The target was a PqqD family protein from Chloroflexota.

Target sequence: MAEKRAAKRPYPAPGYHVEELDGEILLFNMSSQKILHTNQTGALVWKLCNGERTAEEIARLLQAAYPDAAAQIGAEVPLILDSFAAEGALAWR

Starting antibody Fv: VH: QVQLVQSGAEVKKPGASVKVSCKASGYTFTLSSMHWVRQAPGQGLEWMGETEFYNGKTTYNEKFKGKATMTRDTSTSTAYMELSSLRSEDTAVYYCTIKRLFIDALAYWGQGTLVTVSS VL: DIVMTQTPLSLSVTPGQPASISCRSSQSLYSSILGNSLEWYLQKPGQSPKLLIYKASNRFSGVPDRFSGSGSGTDFTLKISRVEAEDVGVYYCFQSVKRLATFGQGTKLEIK

Computed backbone of the complex, before any changes:
């Protein structure tokens, strides 16, 4: 499976939205009824996937907001996006 | 560097209330949560709950619902935990701690506040 | 509730020798999105707890490389390759996958 990340901009696959239930943060698809468990970090990255930003731009925004975590952000944002994409929660444009 | 500074030790009688403060500095806390952890004398660590700084939403360990009230003041970067109807069993050290985004772990801890409940 | 069970609850180690602490969770801590949400903390005598390991195997900043974490799912291990006097204290595993975050009972490490 190839990851589509070059100059493309991730956006939510159709039908996914963030829900919070009993302290859990979920990505839920009403049509497929697929549930993906995430946390505050994953939800933050997800919300930046609006089809207007590349993966690199997303990482840079977060690094500007959290400069003391810049190395972790640089390493983890691509992995988080890969994980969402592997589950079918992201599309690319 | 991040610091969490808690209010000083308290001695209270049964039935009273206490409010512990935890002032955070050196970190952008808007999307973080403050957690509270109890340690009774000679005992292990016990997670009590968390408050999200952005929206003030609190999640409590069921054991402490009705006992603890957790709040925050974003303008002073301070979290609060109030314990009501104190009993001798509430004698413990109470820690505040911040779950840091991206490592998703309790990376920063206050020095602890001893609350002693005795008649 | 997810129950975290540590073994042993106490151990005495000759300085320079290795130590190993196990933590078992009653439910899997693995997520395809998040990985293994398991942490290790050390509370030295008279001090606040300090983070050692996050996401099962990552050392936090400033933690000596003699500390290592491993495991996945329900079974996790903290290892100290060569115990030093400054390593005495109580070690806790911790999960925060859900709102019902829980600590293990703790493992007290002493120098023999």
């Amino acid at each position: 499976m190839a990851e589509k990340r070059a100059a493309k901009r991730p956006y939510p696959a159709p039908g996914y939205h963030v829900e919070e239930l009993d302290g859990e943060i979920l990505l839920f698809n009403m049509s497929s009824q697929k549930i993906l468990h995430t946390n505050q970090t994953g939800a933050l990255v997800w919300k930046l996937c609006n089809g207007e930003r590349t993966a690199e731009e997303i990482a840079r925004l977060l690094q500007a907001a959290y400069p003391d975590a810049a190395a972790q952000i640089g390493a983890e944002v691509p992995l988080i996006l890969d994980s969402f994409a592997a589950e079918g929660a992201l599309a690319w444009r | 560097q991040v610091q969490l500074v808690q209010s000083g030790a308290e001695v209270k009688k049964p039935g009273a209330s206490v409010k512990v403060s935890c002032k955070a500095s050196g970190y952008t806390f808007t999307l973080s949560s403050m957690h509270w952890v109890r340690q009774a004398p000679g005992q292990g660590l016990e997670w009590m709950g968390e408050t999200e700084f952005y929206n003030g939403k609190t999640t409590y360990n069921e054991k402490f619902k009705g006992k603890a009230t957790m709040t925050r003041d974003t303008s002073t970067s301070t979290a609060y935990m109030e314990l009501s109807s104190l009993r001798s069993e509430d004698t413990a050290v109470y820690y505040c701690t911040i779950k840091r985004l991206f490592i998703d772990a309790l990376a920063y801890w206050g020095q602890g506040t001893l609350v002693t409940v005795s008649s | 509730d997810i129950v975290m069970t540590q073994t042993p609850l106490s151990l005495s180690v000759t300085p320079g020798q290795p130590a190993s602490i196990s933590c078992r969770s009653s439910q899997s801590l693995y997520s395809s999105i998040l990985g293994n949400s398991l942490e290790w903390y050390l509370q030295k005598p008279g001090q606040s707890p300090k983070l050692l390991i996050y996401k099962a195997s990552n050392r936090f900043s400033g933690v000596p490389d003699r500390f290592s974490g491993s495991g996945s799912g329900t079974d996790f291990t903290l290892k100290i390759s060569r115990v030093e006097a400054e390593d005495v204290g109580v070690y806790y595993c911790f999960q925060s996958v859900k709102r019902l975050a829980t600590f293990g009972q703790g493992t007290k490490l002493e120098i023999k």

All structures and outcomes described here were computed, and none was confirmed by experiment.

The first design made the swap VL L34->M in CDR-L1 (numbering is sequential along each chain, and residues without VH or VL are the target's). The leucine had rested against T38 and N39, in a target loop. Predicted affinity rose, and this design became the running best. Methionine kept both contacts, while VH L101 reached T41 and VL S31 gained a hydrogen bond to the H37 backbone. The flexible, unbranched side chain may have let the surfaces settle together more easily.

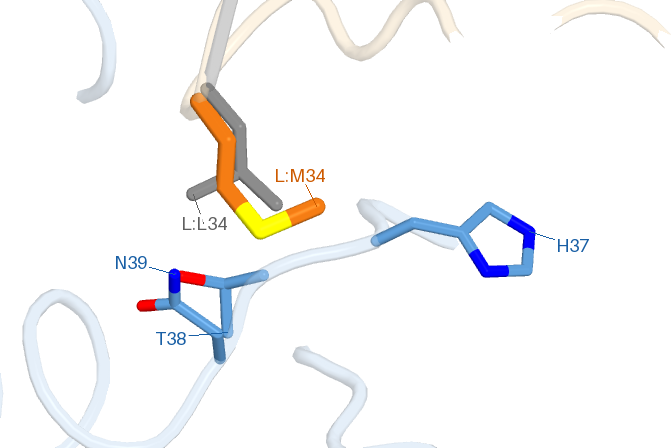
VL L34->M beside H37, T38 and N39, with the old side chain gray, the new one orange and target residues blue. Each close-up shows one of several predicted models, with close polar atoms joined by dashes; only those that persist from model to model count as bonds in the text.

The next design combined VH F102->T, VH I103->G, VH Y108->W and VL I33->T. In CDR-H3, VH F102 had nestled among the helical residues T41, V45, L62, I73 and V77, VH I103 had touched Q72, and VH Y108 had grazed D68. VL I33 had lain against L36, T38, S83 and F84. The design scored far below the running best and was dropped. It could not be placed reliably on the target. Lost hydrophobic packing was a plausible cause, though no single swap could be blamed.

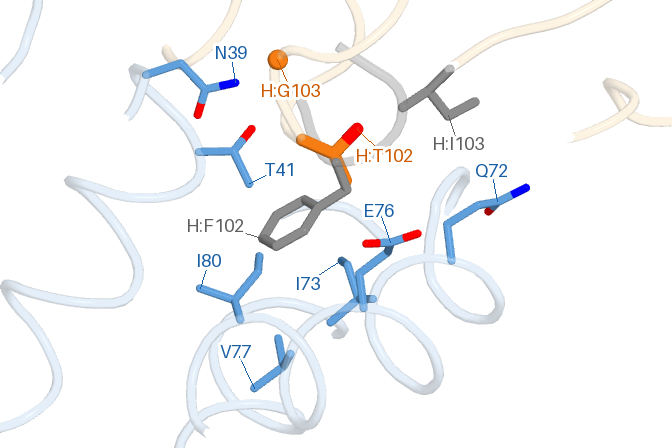
VH F102->T and VH I103->G, laid onto the earlier pose near T41, Q72, I73 and V77.

VL I33->L alone changed the side chain lying against L36, T38, S83 and F84. This design was predicted to bind worse, so isoleucine stayed. Leucine touched the same residues, leaving the decline unexplained by contacts, although isoleucine's branching near the backbone may have fitted better.

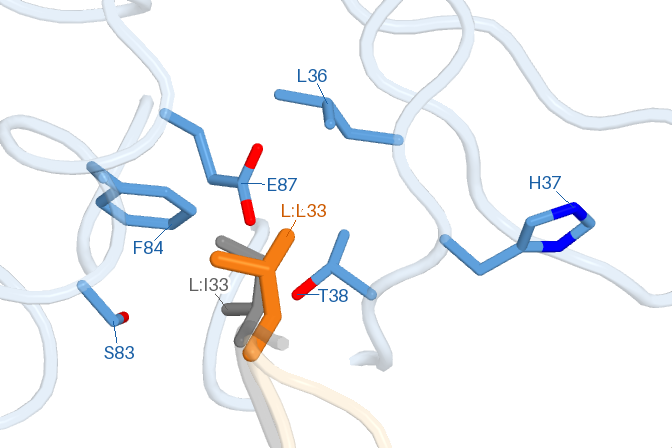
VL I33->L with L36, T38, S83 and F84.

In CDR-L3, VL V97->F replaced a valine that had no lasting contact with the target. Predicted affinity was higher, and the swap was carried forward. Phenylalanine lay against E24 and H37, with a backbone hydrogen bond to H37. Nearby, VL K98 gained a salt bridge to D22 and VL R99 met E20. The ring probably filled space that valine could not reach.

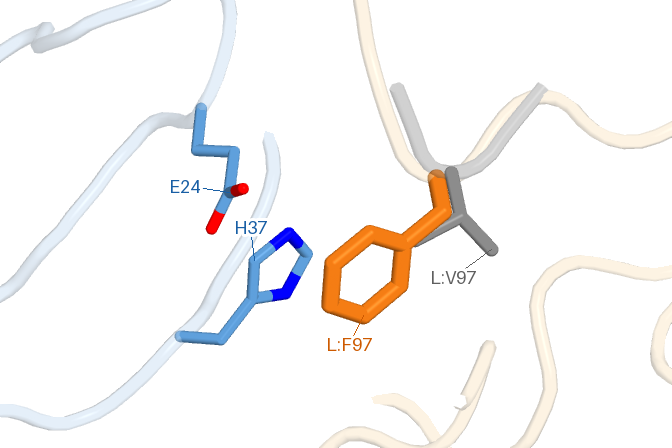
VL V97->F with E24 and H37.

VH T30->S, VH K57->S, VH D104->G and VL S32->T came together. VH T30 had brushed Y66, and VH K57 had formed a salt bridge with E20. VH D104 had hydrogen-bonded to N39 and T41, and VL S32 to E87. Predicted affinity fell sharply, and the running best stood. No dependable binding arrangement emerged. Removing polar anchors may have been responsible, but the swaps' effects could not be separated.

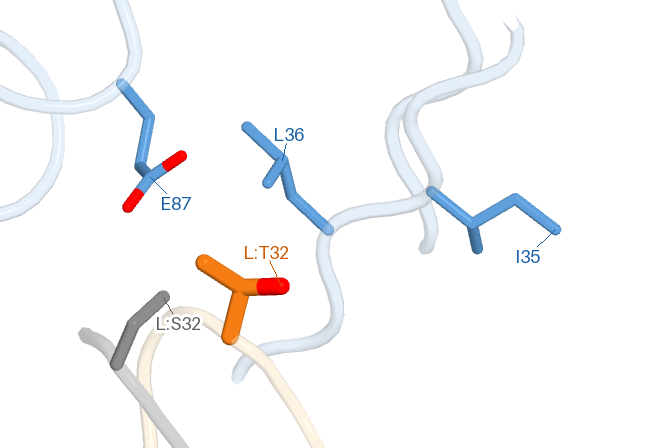
VL S32->T with I35, L36 and E87.

VL M34->G removed a side chain that by now touched T38, N39, T41 and I80. The design scored below the running best, and methionine was retained. Glycine only skimmed N39, and VL I33 lost L36. New hydrogen bonds elsewhere, to Q72 and H37, apparently did not make up for the missing packing.

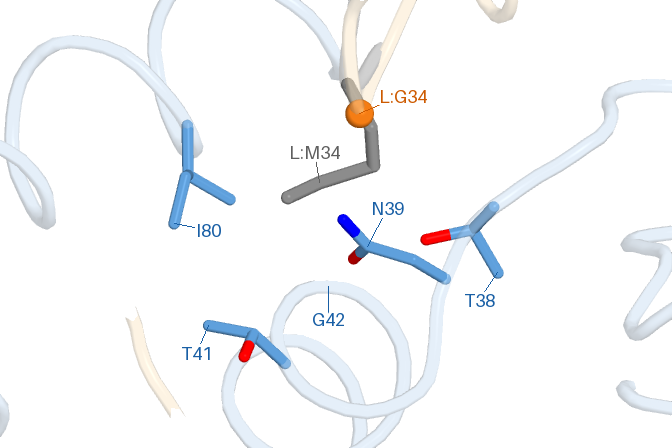
VL M34->G with T38, N39, T41 and I80.

VH F102->Y added a hydroxyl to the ring seated among T41, V45, L62, I73 and V77. Predicted affinity was far lower, and the swap was discarded. Tyrosine lay against E76 and I80 instead, without the backbone hydrogen bond to T41, and the salt bridge from VL K55 to E76 disappeared. The largely nonpolar pocket probably offered the hydroxyl neither room nor a partner.

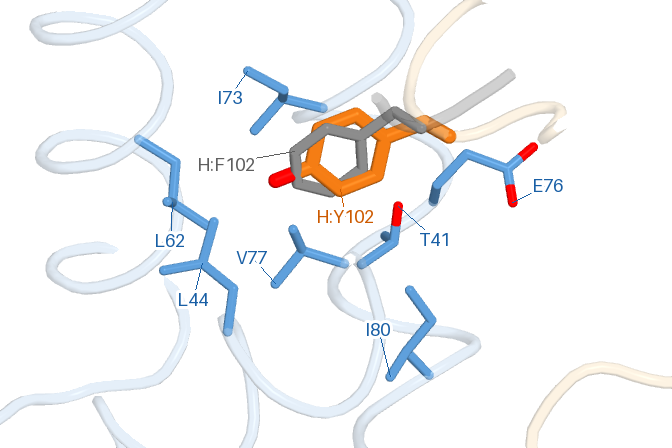
VH F102->Y with T41, L62, I73, E76, V77 and I80.

Next door, VH L101->W enlarged a residue that had leaned on Q40. Predicted affinity was essentially unchanged, and leucine stayed. Tryptophan kept Q40 and spread over T41, L44 and Y66, while VL R99 lost its packing against G23. The position seemed to accommodate bulk without rewarding it.

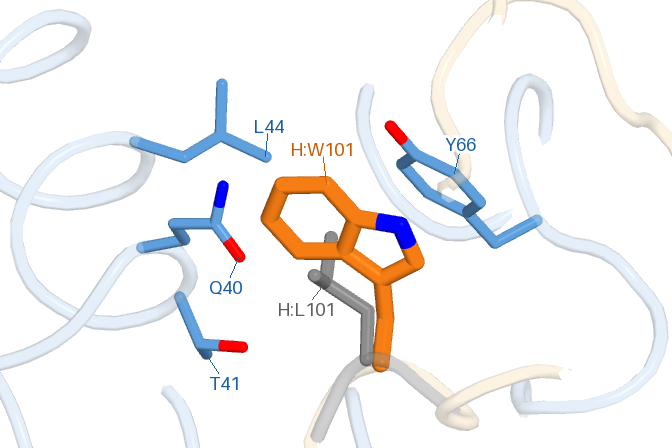
VH L101->W with Q40, T41, L44 and Y66.

Another design joined VH T28->N, VL S32->H, VL S37->L and the framework swap VL Y54->T. VH T28 had grazed A65, Y66 and D68, and VL S32 had hydrogen-bonded to E87. The other two had no consistent target contact. The design was predicted to bind better, and all four swaps entered the running best.

VL H32 now rested on L36 and hydrogen-bonded to the H37 backbone, including a link between the two main chains. VL L37 lightly touched H37 and N39, while VH N28 and VL T54 made no stable contact. Elsewhere, VH R100 gained packing against Y66 and a salt bridge to D68. Pairing with the target's strand may have helped, but this design alone could not assign the credit.

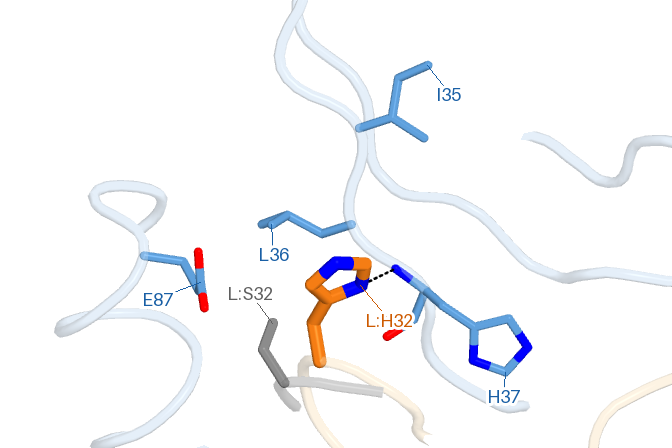
VL S32->H with I35, L36, H37 and E87.

VH R100->P then replaced the arginine engaging Y66 and D68. The design scored about level with the running best and was not adopted. Proline had no lasting contact with the target, which suggested that the arginine's salt bridge contributed little, as is common for charge pairs that compete with water.

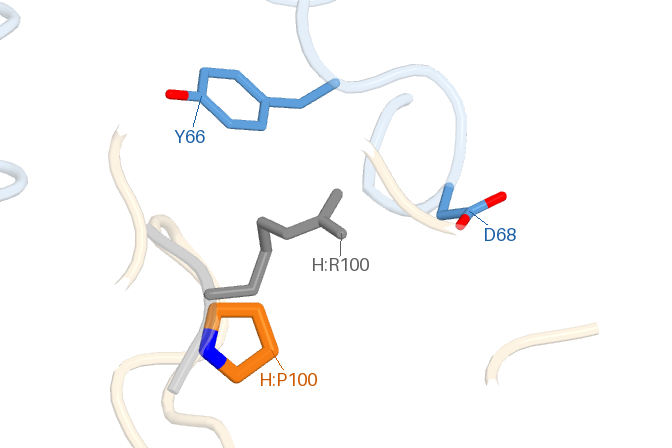
VH R100->P with Y66 and D68.

VH L31->T, VH Y108->F, VL S31->I and VL I33->V were made at once. VH L31 had touched Y66, VH Y108 had hydrogen-bonded to D68, and VL S31 had done so to H37. VL I33 had paired with the H37 backbone and lain against T38, S83 and F84. This design was predicted to bind much worse and was set aside.

VH T31 still met Y66 and VL V33 kept its packing partners, but VH F108 lost D68. The hydrogen bonds to H37 from VL positions 31 and 33 vanished, as did the main-chain pairing of VL H32. A loosened hold on the strand was one possible cause, with no swap isolated.

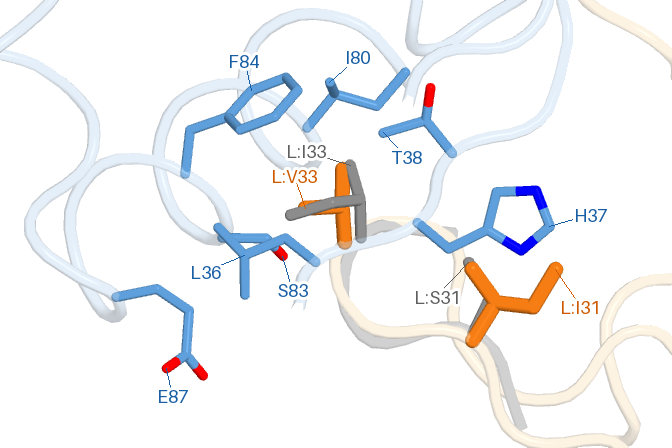
VL I33->V and VL S31->I with H37, T38, S83 and F84.

VH D104->L exchanged the aspartate bonded to N39 and T41 for a nonpolar residue of similar size. Predicted affinity fell steeply, and aspartate was kept. Leucine touched N39 but made neither hydrogen bond, and VL M34 lost T38. This spot appeared to need a polar partner.

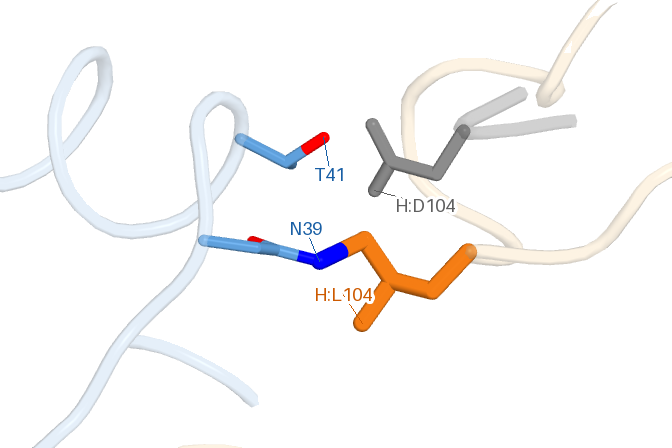
VH D104->L with N39 and T41.

VL S31->T added a methyl group to the serine hydrogen-bonded to the side chain and backbone of H37. Predicted affinity held about steady, and serine remained. Threonine packed against H37 and T38 without those bonds, and VL F97 lost its own bond to H37. New packing, including VH L101 against Y66 and VL H32 against E87, may have compensated.

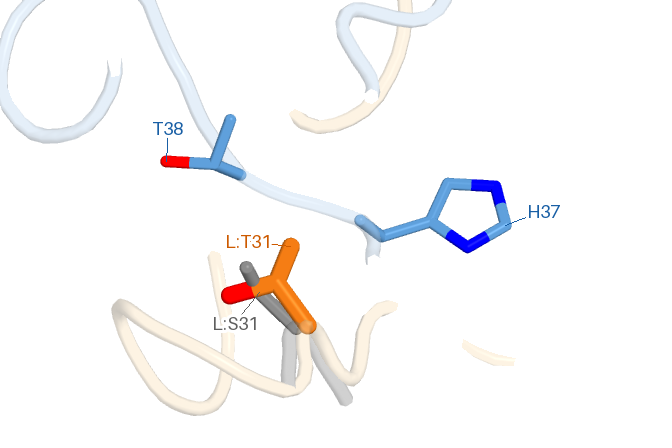
VL S31->T with H37 and T38.

VH F102->E put a carboxylate in place of the ring held by T41, V45, L62, I73 and V77. The design scored far below the running best, which stayed in place. No trustworthy pose was found. Burying a charge among nonpolar side chains would be costly, in keeping with the poor tolerance of tyrosine there.

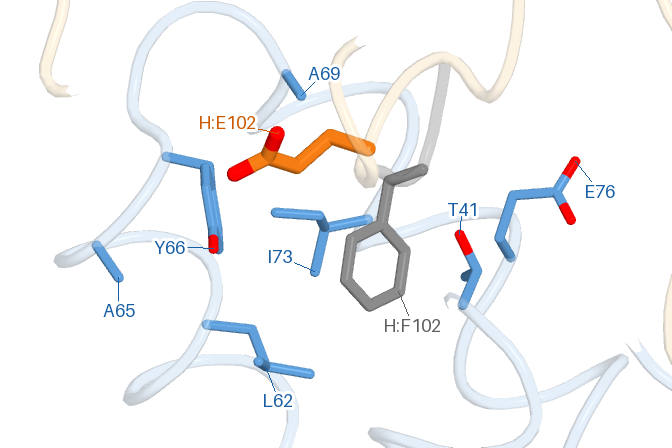
VH F102->E, laid onto the earlier pose near T41, L62, Y66 and I73.

VL L37->S restored the starting serine where leucine had only brushed H37 and N39. Predicted affinity was much lower, so leucine stayed. Serine made no steady contact, VL S31 lost packing and a hydrogen bond with H37, and VH K57 switched from E20 to D22. The reversal showed that leucine mattered within the earlier group of four swaps. Its faint contacts did not explain so large an effect, and it may have acted by supporting the shape of CDR-L1.

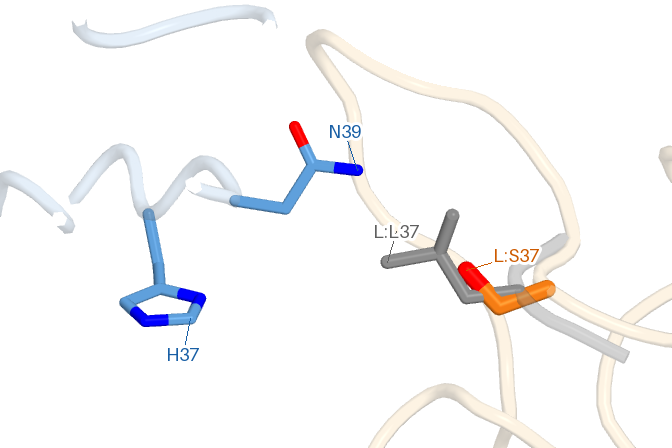
VL L37->S with H37 and N39.

The best design overall carried VH T28->N together with VL S32->H, VL L34->M, VL S37->L, VL Y54->T and VL V97->F. It was predicted to bind far better than the start, with a confidently modelled interface.

Final sequence: VH: QVQLVQSGAEVKKPGASVKVSCKASGYNFTLSSMHWVRQAPGQGLEWMGETEFYNGKTTYNEKFKGKATMTRDTSTSTAYMELSSLRSEDTAVYYCTIKRLFIDALAYWGQGTLVTVSS VL: DIVMTQTPLSLSVTPGQPASISCRSSQSLYSHIMGNLLEWYLQKPGQSPKLLITKASNRFSGVPDRFSGSGSGTDFTLKISRVEAEDVGVYYCFQSFKRLATFGQGTKLEIK

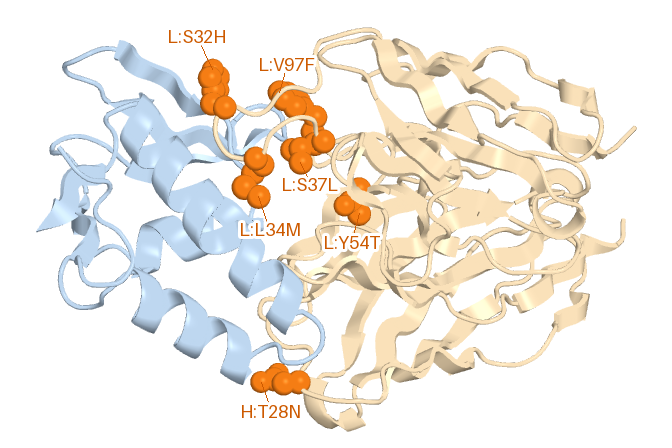
The whole final complex, with the target pale blue, the binder pale orange and side chains differing from the start as orange spheres.

The predictions favored a binder that held two neighboring parts of this target. On the helical side, they favored phenylalanine at VH 102 in the nonpolar pocket and aspartate at VH 104 to bond with N39 and T41. Around the H37 strand and its adjoining loop, they favored isoleucine at VL 33, a long, flexible methionine at VL 34, leucine at VL 37 and an aromatic ring at VL 97. Histidine at VL 32 paired with that strand, though it was never tested alone.

VH 100, VH 101 and VL 31 each tolerated a swap without benefit. The changes to avoid were a hydroxyl or charge at VH 102, a nonpolar residue at VH 104, altered branching at VL 33, and cutting back the side chains at VL 34 or VL 37.